The target was an ASCH domain-containing protein from the TACK group.

Target sequence: MRKMKFKLEYLKLLKMGKKRSTIRLEKKYREGEVIYLADTSGRIYGKARVSKIIEKSLNELDDVDALIDGFEDLQELKNALSNIYGEISDRQTIYIYYLDIIGWWKEPT

Starting nanobody, numbered sequentially: QVQLVESGGALVQPGGSLRLSCAASGFNSDKALMRWYRQAPGKEREWVAGMLFLTNSPSYEDSVKGRFTISRDDARNTVYLQMNSLKPEDTAVYYCNVIYKREYWGQGTQVTVSS

In silico complex, binder last:
């Protein structure tokens, strides 16, 4: 079972039900795969299932994608992505991983 | 324009059941995320359950798992929260929330569980 790493603040949003997806530049996980929810140092907090993967170009993201990912709007999401990955082409392939939370073993604090 | 109307809140005894409804108008999308939140007096609003329409998959806060069930009726554009084995700590105003192009909130429905 592989780890999916998050900043602690995003683990909090997942636990609060405000975030139901994560957006990555790599196709790494498979639909139906169960993964550990981990922080950036690899500490495990819970488990989720990758319930669906949607492949898009960056310019195909919209405000609904951003809201489900835990952001206030598309601009906030794009700012977060560029903070993580630097400048990203509008044609950059991205992957939206939708997550079904299975359970939590410890509180993300 | 999206509008959400909650109903079904009532006074019930511990161990009882209620079914909350959230009637939605102004949207029809497989991409929506519908959520239930609750807020007890003097406490922060907390997430209870969600339904991601894209995957038709429910999710639940740990304290309600096995007792609460979220479901939807596409023909009536309505989402339900079936609440079983109710406890006094479930007492709160329950809010429907939907993400569809933006975030929308209902006005809430009161659930009171008391002996």
């Amino acid at each position: 079972m592989r780890k999916m790493k998050f900043k602690l603040e995003y683990l909090k949003l997942l636990k609060m039900g405000k975030k139901r997806s994560t957006i990555r530049l790599e196709k790494k996980y498979r639909e139906g795969e169960v993964i550990y929810l981990a922080d950036t140092s690899g500490r495990i907090y819970g488990k989720a299932r990758v319930s669906k993967i949607i492949e898009k170009s960056l310019n195909e993201l919209d405000d609904v994608d951003a809201l489900i990912d835990g952001f206030e709007d598309l601009q906030e999401l794009k700012n977060a992505l560029s903070n993580i990955y630097g400048e990203i082409s509008d044609r950059q392939t991205i992957y939206i991983y939708y997550l079904d939370i299975i359970g939590w073993w410890k509180e993300p604090t | 324009q999206v509008q959400l109307v909650e109903s079904g809140g009532a006074l019930v005894q511990p161990g009882g059941s209620l079914r909350l409804s959230c009637a939605a108008s102004g949207f029809n999308s497989d991409k929506a995320l519908m959520r239930w939140y609750r807020q007890a007096p003097g406490k922060e609003r907390e997430w209870v359950a969600g339904m991601l329409f894209l995957t038709n998959s429910p999710s639940y806060e740990d304290s309600v798992k096995g007792r609460f069930t979220i479901s939807r009726d596409d023909a009536r554009n309505t989402v339900y929260l079936q609440m079983n084995s109710l406890k006094p700590e479930d007492t709160a105003v329950y809010y429907c929330n939907v993400i569809y192009k933006r975030e929308y909130w209902g006005q809430g429905t009161q659930v009171t569980v008391s002996s």

All structures and binding outcomes here were computed, not measured.

Trial 1 made the mutation Y100->A in the binder's CDR3, and the predicted effect was positive. The tyrosine had only grazed target V64, while alanine grazed V64 and L67. Such faint contacts explained little, though a bulky ring may have been unhelpful beside this helix. The variant became the incumbent.

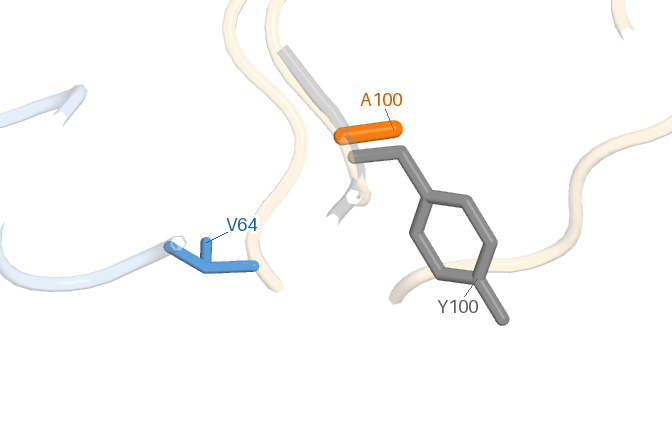
Y100->A beside target V64, with the old side chain in gray, the new one in orange and target residues in blue. Only one of the repeated predictions is pictured each time, with dashes for its possible hydrogen bonds; some don't hold up in repeat predictions, and the text doesn't count them.

Trial 2, K31->R in CDR1, was expected to enhance affinity and was kept. Like lysine, arginine formed salt bridges with target D62 and D65, packed against V64 and lay near the like charge of K56. With the partners unchanged, its broader guanidinium group may simply have engaged the two carboxylates better.

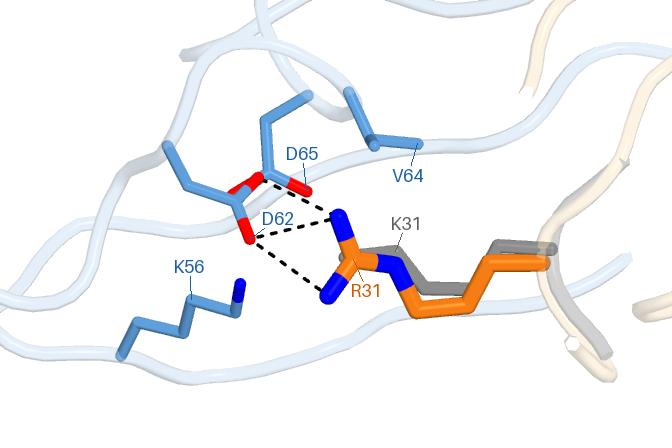
K31->R with target K56, D62, V64 and D65.

In trial 3, L52->I in CDR2 was predicted to impair binding severely. Both isomers packed against target R20 and Y98, but binder S57 lost a hydrogen bond to R20. Branching nearer the backbone may have fitted poorly, and leucine stayed.

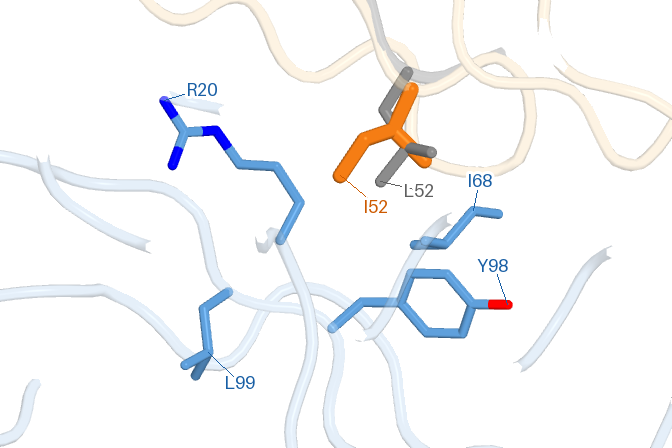
L52->I with target R20, I68, Y98 and L99.

Trial 4 combined L33->V in CDR1 with L52->W and L54->I in CDR2, a set expected to reduce affinity sharply. Position 33 traded its packing on target R20 for I68, and tryptophan at 52 kept R20 but lost Y98. Position 54 still lay against target K52 and Y98. No single mutation could be blamed, and all were dropped.

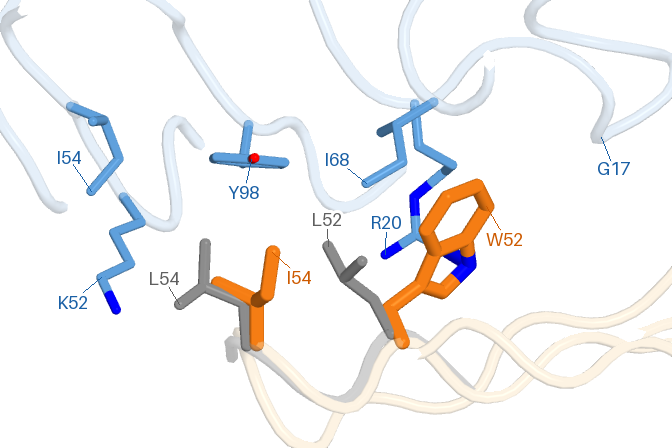
L54->I and L52->W with target G17, R20, K52, I54, I68 and Y98.

Trial 5 applied L54->I, A100->Y and K101->R, leaving predicted affinity about the same. Isoleucine preserved the packing on target K52 and Y98, and binder T55 gained contact with Y98. In CDR3, the restored tyrosine found no steady partner and arginine remained peripheral. Opposing effects may have cancelled, and the incumbent stood.

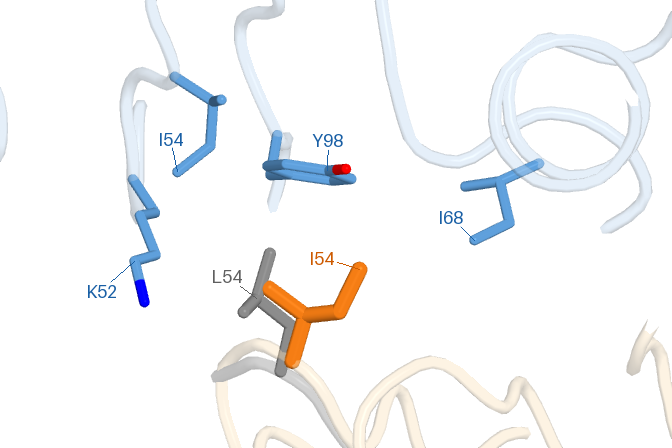
L54->I with target K52, I54, I68 and Y98.

Trial 6 tested K101->R alone, and the predicted effect was neutral. Either side chain only brushed target D63, V64 and L67, with no salt bridge to the aspartate. The mutation was not kept.

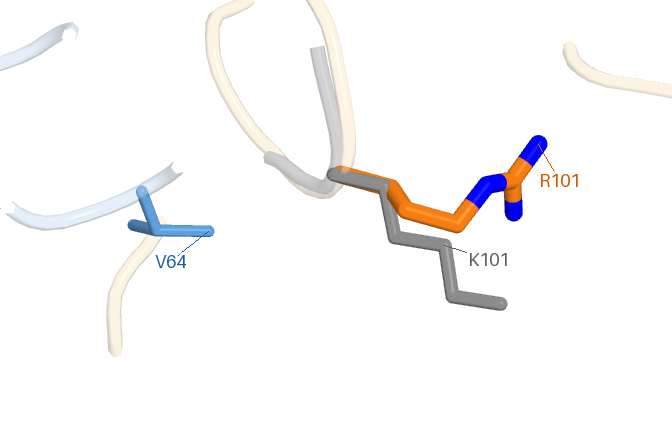
K101->R beside target V64.

Trial 7 brought together L54->A, S57->L and, in CDR3, E103->Q, and was expected to hurt badly. Alanine kept target Y98 but no longer reached K52. Leucine at 57 packed against target D100 in place of serine's hydrogen bonds to D100 and R20, and binder L52 also lost R20. Position 103 still skimmed target L67. The weakened CDR2 contacts were the likelier cause, and the set was discarded.

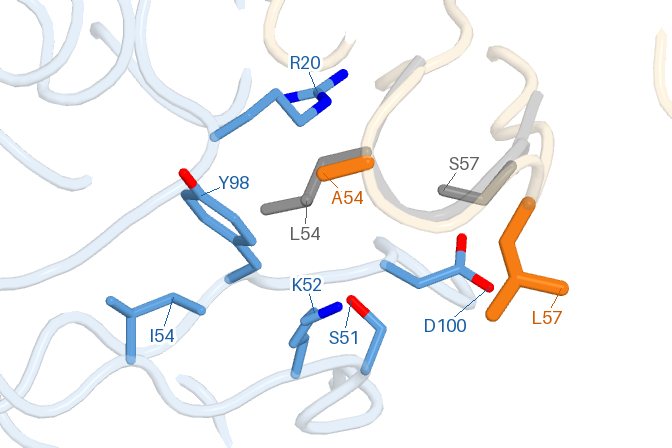
L54->A and S57->L with target R20, S51, K52, I54, Y98 and D100.

In trial 8, L33->Y was predicted to improve binding. Tyrosine retained the packing on target R20 and added a hydrogen bond to the backbone of G17, in the same loop. A ring with a polar tip can do both jobs, which apparently outweighed the loss of binder S57's hydrogen bond to R20. This became the incumbent.

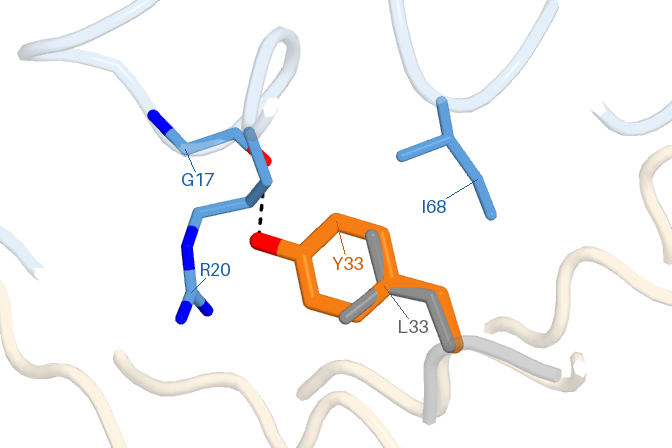
L33->Y with target G17, R20 and I68.

For trial 9, R31->V, the predicted effect was negative. Short, uncharged valine made no steady contact, giving up the salt bridges to target D62 and D65 and the packing on V64. That suggested the acidic pair mattered more than any repulsion from target K56, and arginine was retained.

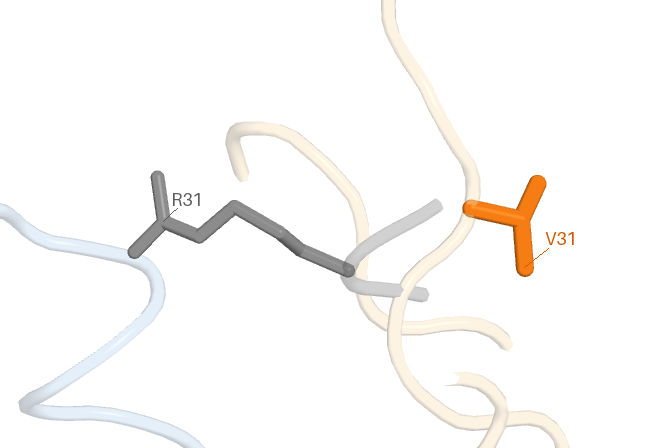
R31->V, with the old binder laid onto the new pose and no target residue close enough to draw.

Trial 10 introduced L52->H, T55->A and E103->Y, which were expected to reduce affinity greatly. In the incumbent, L52 rested on target I68, T55 packed against S51, K52 and Y98, and E103 sat near the like charge of target E72. The variant could not be placed reliably on the target, so its contacts and the cause remained unknown. It was set aside.

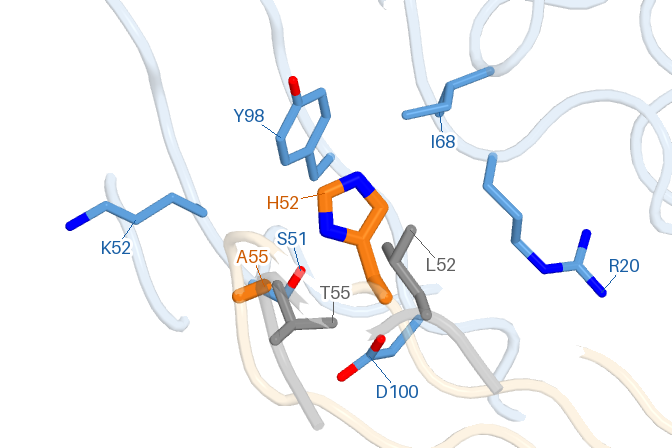
L52->H and T55->A with target R20, S51, K52, I68, Y98 and D100.

Trial 11 changed CDR2 with L54->K, S57->G and S59->G, and the predicted effect was strongly negative. Lysine lost the packing on target K52 and Y98, perhaps repelled by the former, and binder T55 lost K52 too. Glycine at 57 hydrogen-bonded to target D100 through its backbone, but glycine at 59 gave up the hydrogen bond to R20. Binder Y33 gained one to R20, evidently without compensating, and the incumbent remained.

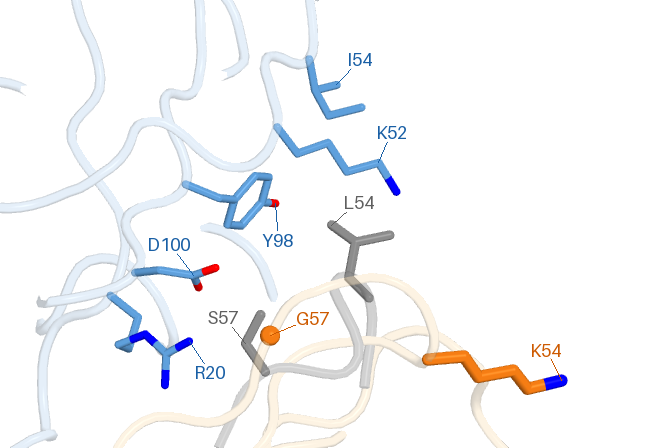
S57->G and L54->K with target R20, K52, I54, Y98 and D100.

Trial 12, L52->Y, was expected to hurt considerably and was not adopted. Tyrosine kept leucine's contact with target I68 and added both packing and a hydrogen bond with Y98. These gains did not explain the result, though the ring may have been awkward to accommodate.

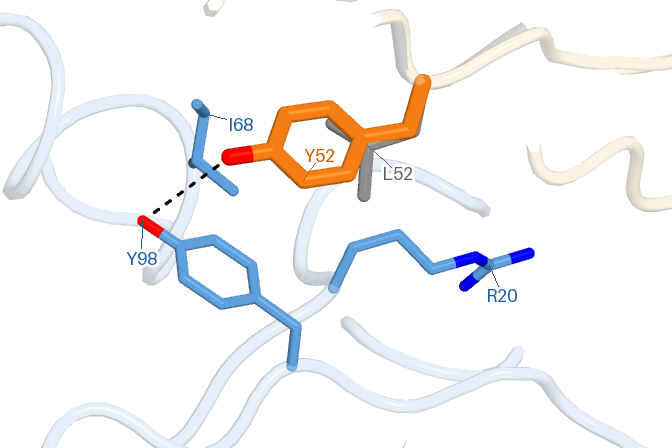
L52->Y with target R20, I68 and Y98.

Trial 13 joined L54->I with I99->L and K101->S in CDR3, and was expected to enhance affinity. Position 54 still packed on target K52 and Y98, position 99 still packed on L67, and position 101 still only brushed D63, V64 and L67. A subtler gain in fit was possible, but the contacts singled out no mutation. All three entered the incumbent.

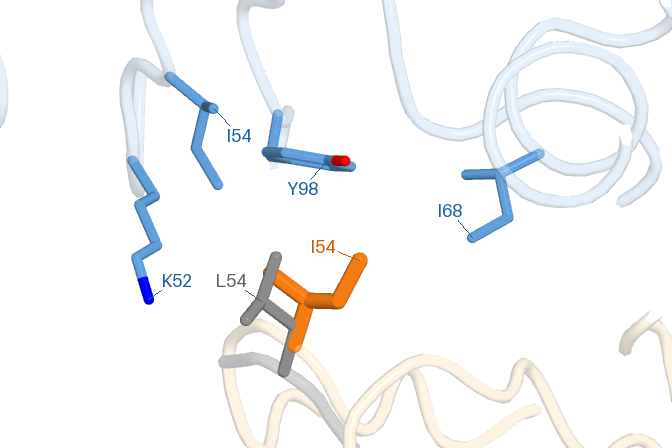
L54->I with target K52, I54, I68 and Y98.

In trial 14, L52->E was predicted to impair binding heavily. Glutamate left target I68 for Y98, while framework W47 of the binder gained packing on R20. The carboxylate formed no salt bridge with R20, so it may have been an unpaired charge in a spot suited to leucine. It was rejected.

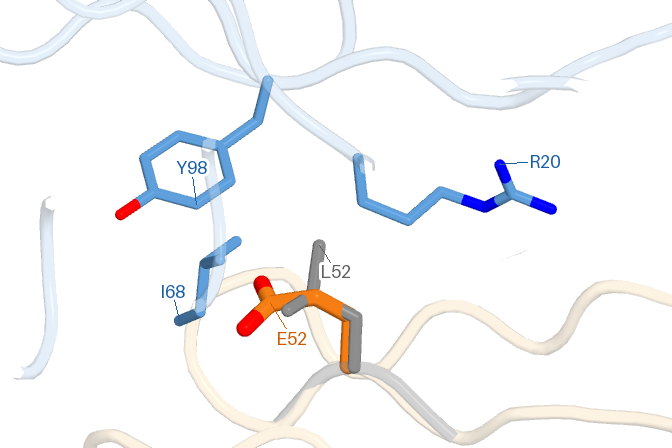
L52->E with target R20, I68 and Y98.

Trial 15 comprised R31->M, S59->D and E103->W, with a large negative predicted effect. Methionine lost arginine's hold on target D62, V64 and D65, and the binder's own D62 lost its salt bridge to target K15. Aspartate at 59 gained a salt bridge to target R20 and a hydrogen bond to the backbone of I101, while tryptophan merely grazed L67. Binder I54 and L99 also picked up target I54 and I68, respectively. The loss at 31 echoed trial 9 but was not isolated here, and nothing was kept.

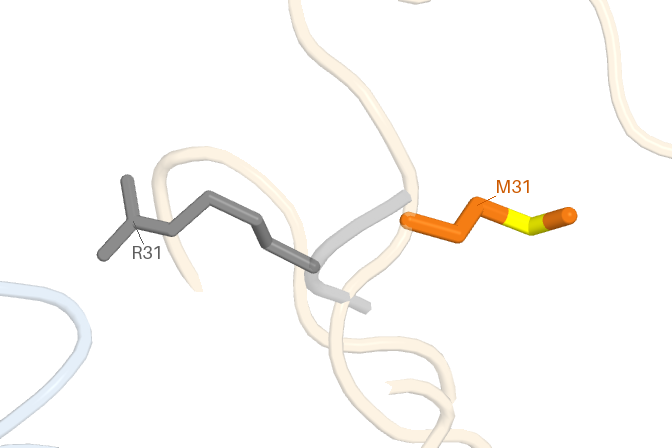
R31->M, with the old binder laid onto the new pose and no target residue near enough to show.

Trial 16, S59->R, was expected to reduce affinity markedly. Serine's hydrogen bond to target R20 gave way to packing on R20 and I101, bringing two positive charges together. Binder L52 and S57 regained contact with R20, but repulsion and bulk plausibly dominated. Serine stayed.

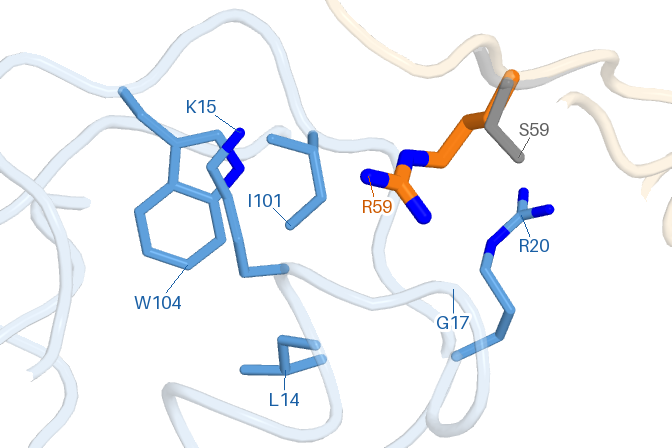
S59->R with target L14, K15, G17, R20, I101 and W104.

Trial 17 applied L52->Y to the newer incumbent, and it was again predicted to impair binding severely. Tyrosine kept target I68, packed on R20 and hydrogen-bonded to its backbone, while binder I54 lost target K52. The ring may have displaced its neighbour, and the variant was dropped.

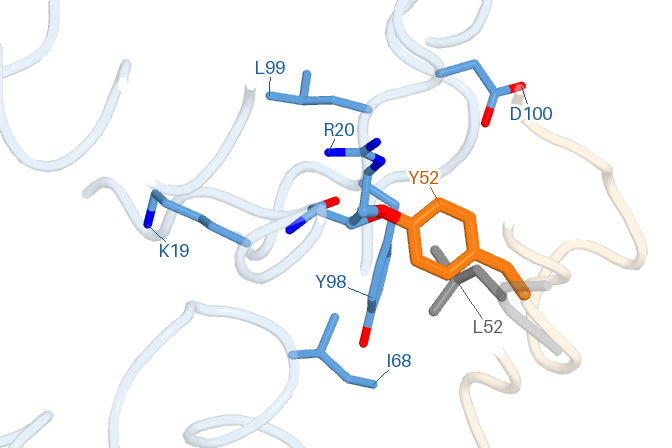
L52->Y with target K19, R20, I68, Y98, L99 and D100.

Trial 18 returned to L52->I, which was expected to hurt, though less than in trial 3. Isoleucine packed on target R20 instead of I68. This again suggested that leucine's shape mattered beyond its hydrophobicity, and the incumbent held.

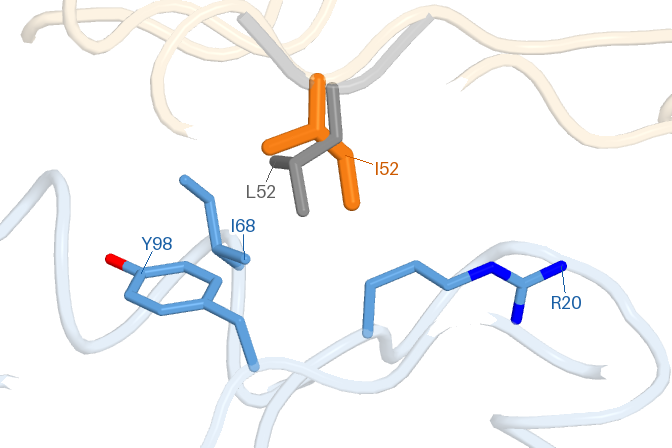
L52->I with target R20, I68 and Y98.

The best design was that of trial 13, carrying K31->R, L33->Y, L54->I, I99->L, Y100->A and K101->S. It was predicted to bind far better than the starting nanobody, with a confidently modelled interface.

Final sequence: QVQLVESGGALVQPGGSLRLSCAASGFNSDRAYMRWYRQAPGKEREWVAGMLFITNSPSYEDSVKGRFTISRDDARNTVYLQMNSLKPEDTAVYYCNVLASREYWGQGTQVTVSS

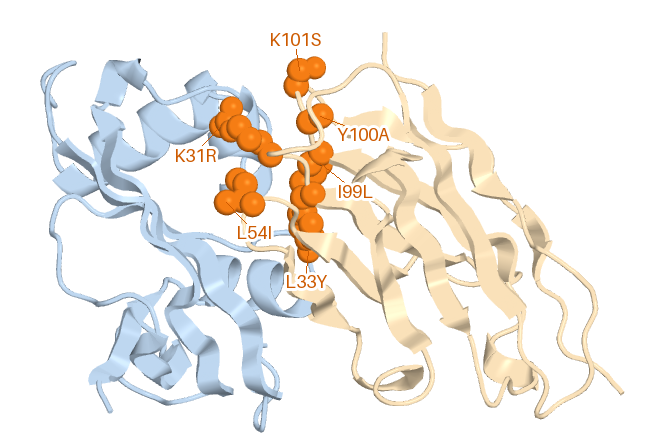
The final complex, with the target in pale blue, the binder in pale orange and side chains that differ from the start as orange spheres.

For this target, the predictions favored a long positive side chain at binder position 31, preferably arginine, to pair with target D62 and D65. They favored tyrosine at 33, packing on target R20 and bonding to the G17 backbone, as binder R35 also did. Position 52 wanted leucine, which ended up against target I68. Isoleucine, tyrosine and glutamate each lowered predicted affinity there, even when they added contacts.

The rest of the favored CDR2 had an aliphatic residue at 54 on target K52 and Y98, threonine at 55 on target S51, K52 and Y98, and serines at 57 and 59 bonding to target D100 and R20, although much of that evidence came from combined mutations. Binder W47 on target M16 and G17, and binder D62 paired with target K15, were never mutated. In CDR3, the models favored an aliphatic residue at 99 against target L67 and alanine over tyrosine at 100, while 101 and 103 stayed peripheral. Above all, they argued against removing the charge at 31, replacing leucine at 52, or placing a bulky positive side chain at 59 beside target R20.